User: The target is a thioesterase domain-containing protein from Chromobacterium.

Target sequence: MTETESALQLAEHSALAMLSQDRASASLGMELLEVAPGRARLRMRVRDDMLNGFQLCHGGLLCALADTAFAVACNSWGPRALGAAISMEYLLPARSGDCLLAEAECLHQGGQQGLYDVRVSNQRGEVLALLRGRSHRPAS

Starting binder: DVGLDWILSYAIRRLRELDEEGGEDGRRRARRLLSSFLDLVLERFGEEAAIEAAAAILRERRERRQ

Predicted structure:
């Protein structure tokens, strides 16, 4: 088994181990599409019970999707990582029935700190939101 | 269990994708995924869950090949 294949297997196992205990994301219908070192792709369909008072997907639920993608990506290296900070920019609304794709990508991973971007788009490829997350690896 | 159902759905989809890629690489990756997944299910959900997950995966593969 090559070093690349070992890294992919570790990322996949780490993601599944983490997500098997993530009841919140499961109950929201999130689906893991892909994971690799520093990368994750998740999908979520916008249901009617996710809508705010303006009949748009609740911004907190868009954030939950992006944050989950960030968590999978930063935990894909082996060491346990926690979210230390996130910031999110909402660009376009999500509507009932939309199929949302969250794509997390590592920008930089140091020994203790990591920086990630998450892009949330709909089934038409429109970018709805952007999250930047900073991760922290607890001292062992 | 919602967590088990979630990761089982992922495993079934990924195994299908690896079968479609085919070749020695696809088969090798599928065996590794199956082994890693069932080990996780056994550890977190117990032996009965792991047997049921394995059975579900095998049943899906048989139905797809036919």

All structures and binding outcomes here are computed, not measured.

What do the binder swaps G3→P and R44→Q do?

Reply: They are expected to enhance affinity, so this mutant becomes the working design. In helix 1, G3 only grazes target S20, whereas proline rests against target S20, R23 and A26. In helix 2, position 44 trades hydrogen bonds to target A17 and S20 for one to Q21. Either swap could account for the gain, which comes despite binder R32 losing its salt bridge to target E5.

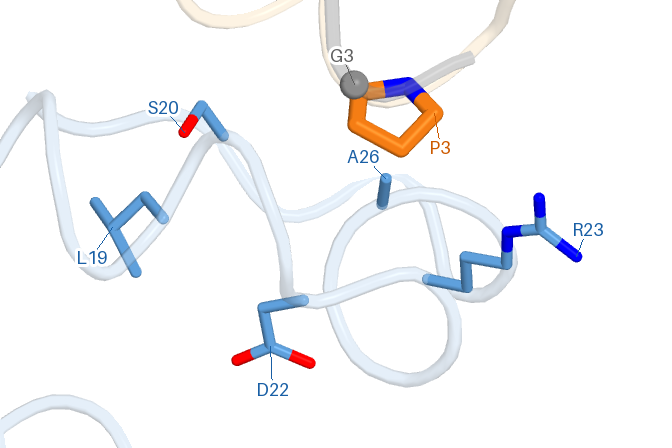
G3→P, with the old residue in gray, the new in orange, and target residues including S20, R23 and A26 in blue. In every panel, a dashed line is a polar contact in that particular model; the text follows the consensus of the predictions, so the two can differ.

User: What about Y10→I, R14→Y and R32→E?

Reply: This mutant is expected to reduce affinity. Isoleucine keeps target L32 but loses L16 and the hydrogen bond to E12. Binder Y14 reaches the target strand around V35 at the cost of a salt bridge to E12, and binder E32 lets go of target Q9.

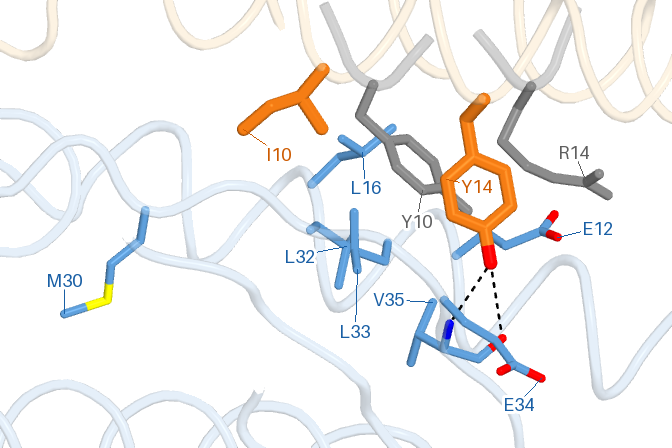
Y10→I and R14→Y beside target E12, L16, L32 and V35.

User: And Y10→W, R13→W and R32→L?

Reply: A large reduction in affinity is expected, and no reliable binding pose emerges. In the working design, R13 hydrogen-bonds to the backbone of target L32 and L33. Bulky tryptophans may fit poorly along that strand.

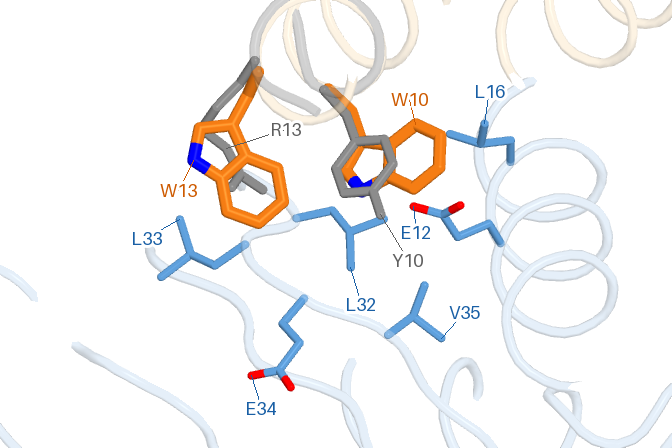
Y10→W and R13→W, overlaid on the earlier pose, near target E12, L32 and L33.

User: How do R13→D and L33→M fare?

Reply: They are expected to reduce affinity sharply. Aspartate is short and its side chain cannot donate hydrogen bonds, which may explain why position 13 loses its hold on the target strand. Binder position 33 only skims target E12 and L16 with either residue.

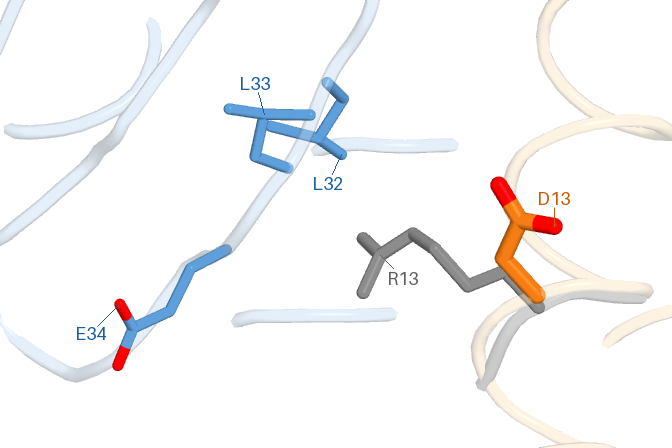
R13→D beside target L32, L33 and E34.

User: What happens with I7→M, Q44→Y and F45→S?

Reply: Reduced affinity is expected. Methionine keeps target L16 and S20 but loses L19, tyrosine meets target Q21 without the hydrogen bond, and serine gives up phenylalanine's contact with target S20. Each swap sacrifices something, so none can be singled out.

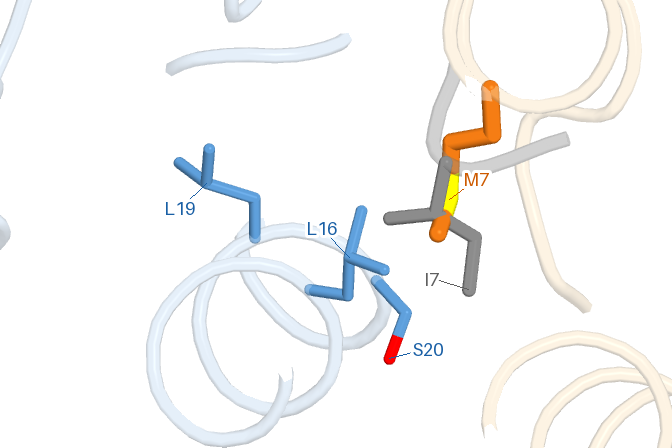
I7→M among target L16, L19 and S20.

User: What about P3→D with S36→V?

Reply: The pair is expected to reduce affinity greatly. Aspartate gains a salt bridge to target R23 but loses A26, while valine touches target H13 without serine's hydrogen bond. The new charge pair apparently cannot repay those losses.

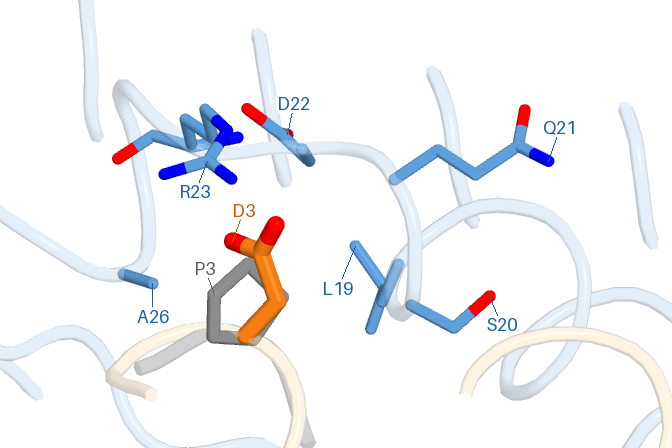
P3→D near target S20, R23 and A26.

User: And P3→Y with R32→S?

Reply: Expected affinity falls steeply. Tyrosine retains target R23 and A26 but leaves S20, and binder V2 loses target A26. Serine hydrogen-bonds to target Q9 but no longer reaches M1. A large ring may suit the start of helix 1 less well than compact proline.

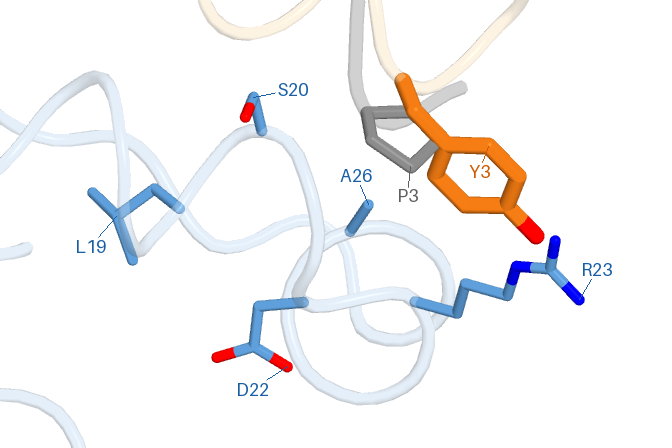
P3→Y alongside target S20, R23 and A26.

User: What do Y10→F, R28→H and F37→W give?

Reply: They are expected to reduce affinity severely, and the binder cannot be placed with confidence. The swaps remove the groups that bond to target E12 and E5 and add bulk near target L16, but which matters is unclear.

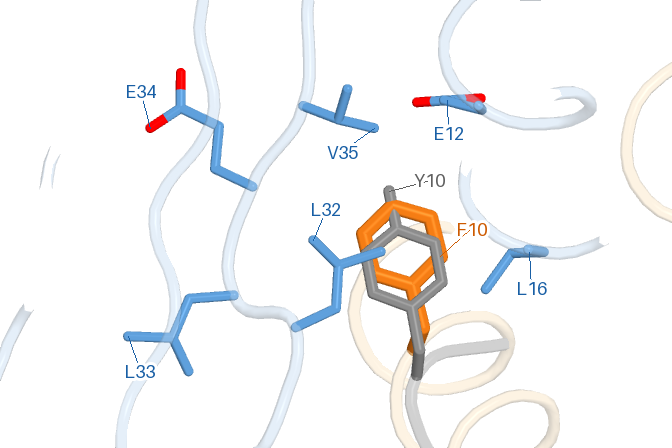
Y10→F near target E12, L16 and L32.

User: How about R14→K and R28→L?

Reply: Affinity is expected to stay about the same, and the working design is kept. The salt bridges from binder R14 to target E12 and from binder R28 to target E5 both disappear. They seem to contribute little, as is common for charge pairs exposed to water.

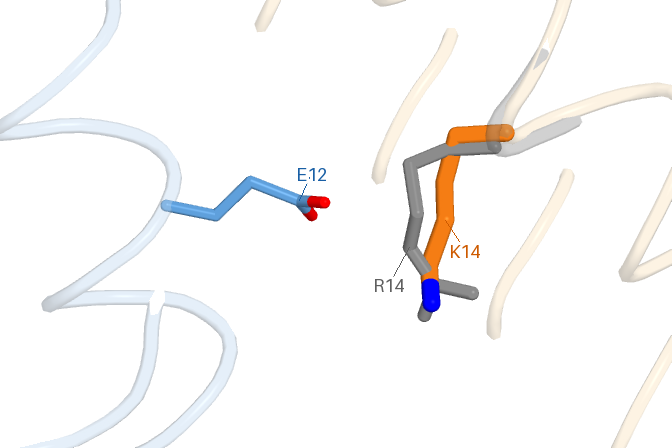
R14→K beside target E12.

User: What comes of D25→N and L40→F?

Reply: This mutant is expected to reduce affinity a great deal, with no dependable pose. Asparagine removes a negative charge near target E5, which ought to be harmless. The likelier culprit is phenylalanine, which may crowd target L16 and A17 where leucine fits.

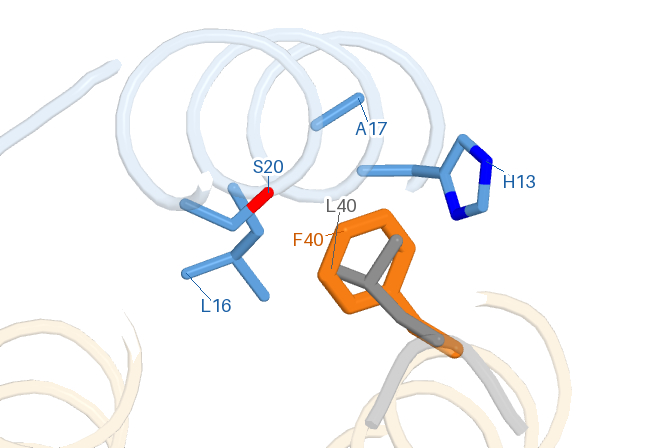
L40→F facing target H13, L16 and A17.

User: And R14→A, R28→M and F45→W?

Reply: Much lower affinity is expected, and the pose is uncertain. Both arginines can be replaced by lysine and leucine at little cost, so suspicion falls on the larger ring beside target S20, though alanine or methionine could contribute.

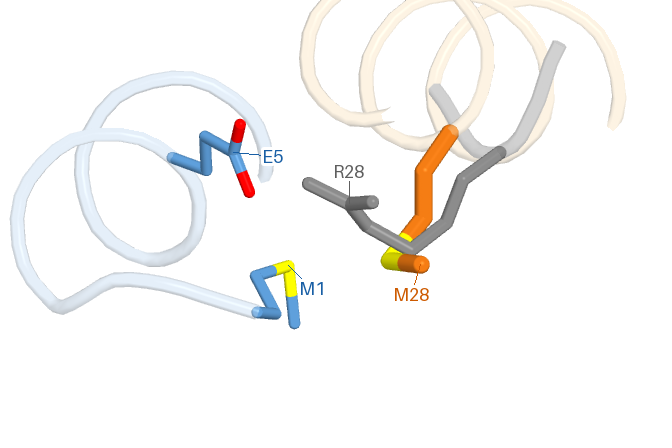
R28→M, superimposed on the earlier pose, near target M1 and E5.

User: What about Y10→F, R32→K and F45→S?

Reply: Together they are expected to reduce affinity heavily, leaving no trustworthy pose. The original residues touch target E12, Q9 and S20, respectively, among others. Every mutant so far that replaces binder F45 does worse, hinting that its ring matters, although it never changes alone.

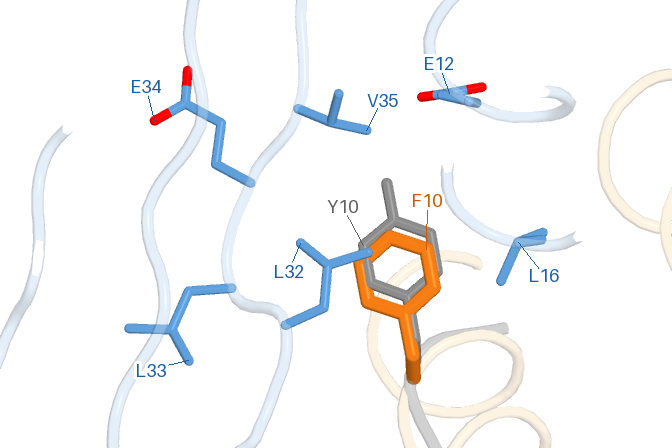
Y10→F with target E12, L16, L32 and L33.

User: How does I7→L with R14→F do?

Reply: A major loss of affinity is expected, with no clear placement on the target. Binder I7 nestles among target L16, L19 and S20, where leucine's different branching might fit badly. The aromatic replacing arginine beside target E12 could also be responsible.

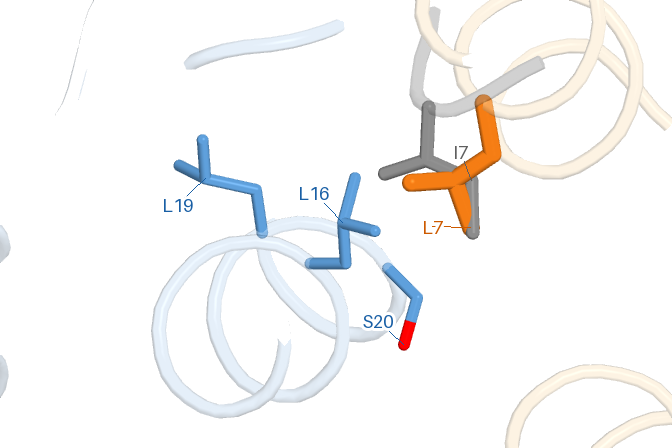
I7→L beside target L16, L19 and S20.

User: And Y10→V with L40→G?

Reply: These are expected to reduce affinity drastically, and the prediction settles on no firm pose. Both original side chains cover target L16, so shrinking them probably strips away hydrophobic packing. Glycine may also loosen helix 2.

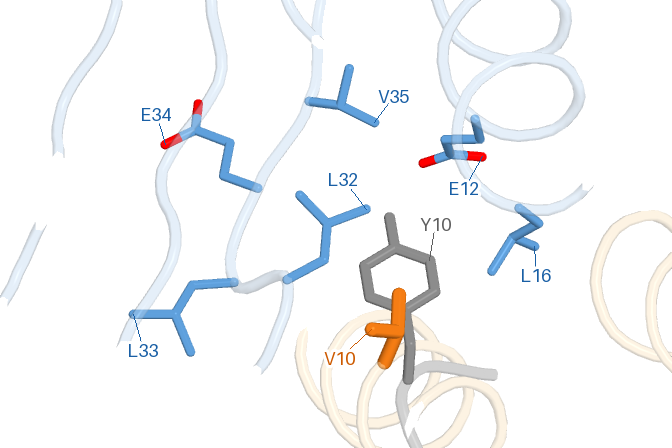
Y10→V near target E12, L16 and L32.

User: What do W6→M and A49→T do?

Reply: They are expected to enhance affinity greatly, and both enter the working design. In helix 1, methionine touches target L19, S25, A26 and M30, just as tryptophan does. Position 49, in helix 3, has no lasting target contact before or after. The contacts do not explain the gain, though a flexible side chain may settle better into this largely nonpolar patch.

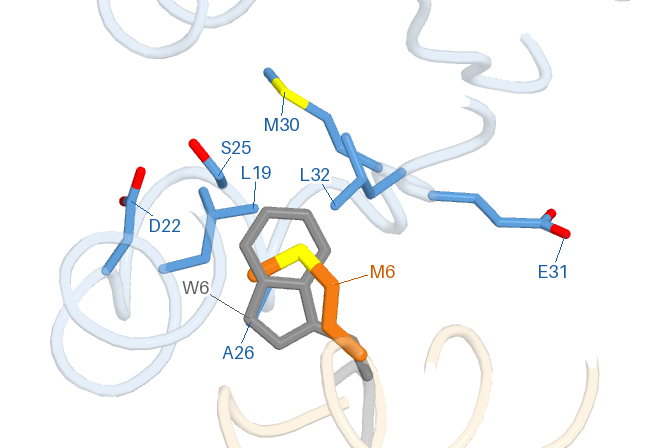
W6→M among target L19, S25, A26 and M30.

User: What about Y10→F, R32→A and L40→V?

Reply: Enhanced affinity is expected, making this the working design. Phenylalanine gives up the hydrogen bond to target E12 and lies against target L16, L32 and L33. Binder A32 hydrogen-bonds through its backbone to target Q9, and valine adds target H13 to L16 and A17. Binder S36 also gains a hydrogen bond to target Q9.

These gains may outweigh binder R14 losing its salt bridge, and binder R13 losing its bond to target L33 while nearing the like charge of target R43. Since Y10→F also appears in much poorer mutants, its effect probably depends on its company.

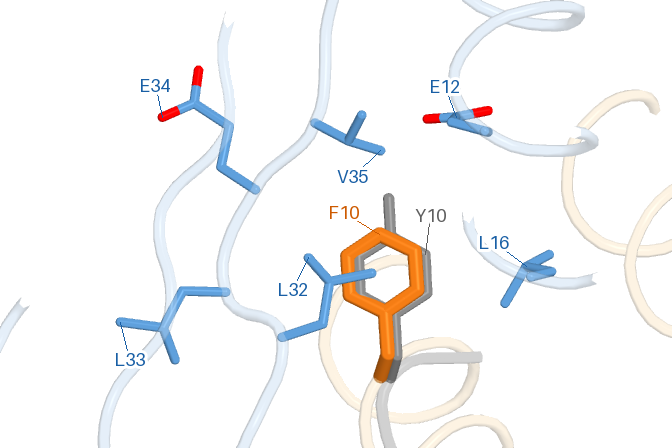
Y10→F beside target L16, L32 and L33.

User: Which design comes out best?

Reply: The current working design, whose expected affinity is far above the starting binder's. It carries G3→P, W6→M, Y10→F, R32→A, L40→V, R44→Q and A49→T.

Final sequence: DVPLDMILSFAIRRLRELDEEGGEDGRRRARALLSSFLDVVLEQFGEETAIEAAAAILRERRERRQ

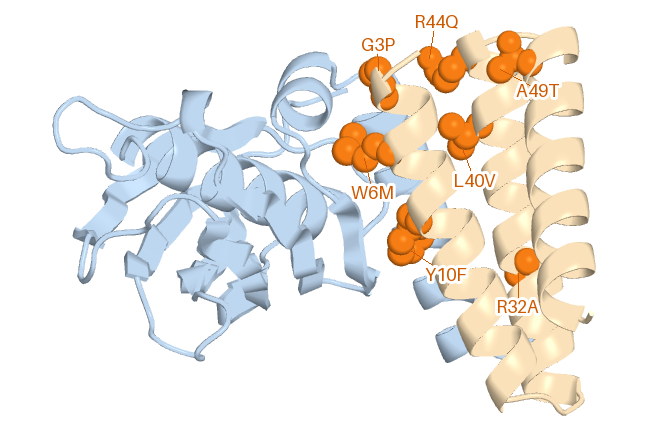
The final complex, with the target pale blue, the binder pale orange, and side chains that differ from the start as orange spheres.

User: What does this target want from a binder?

Reply: The predictions favor closely fitting nonpolar side chains over target L16, L19, A26, M30 and L32, though no swap is tested alone. On binder helix 1, that means compact proline at 3, flexible methionine at 6, isoleucine at 7 and a phenyl ring at 10, with R13 donating a hydrogen bond to the target strand's backbone.

On binder helix 2, they favor a modest aliphatic residue at 40, small residues at 32 and 36 that hydrogen-bond to target Q9, glutamine at 44 for target Q21, and phenylalanine at 45 against target S20. The salt bridges from binder positions 14 and 28 appear dispensable.

The predictions disfavor binders carrying aspartate or tyrosine at 3, tryptophan or a smaller aliphatic residue at 10, phenylalanine or glycine at 40, or the replacements tried for I7, R13 and F45.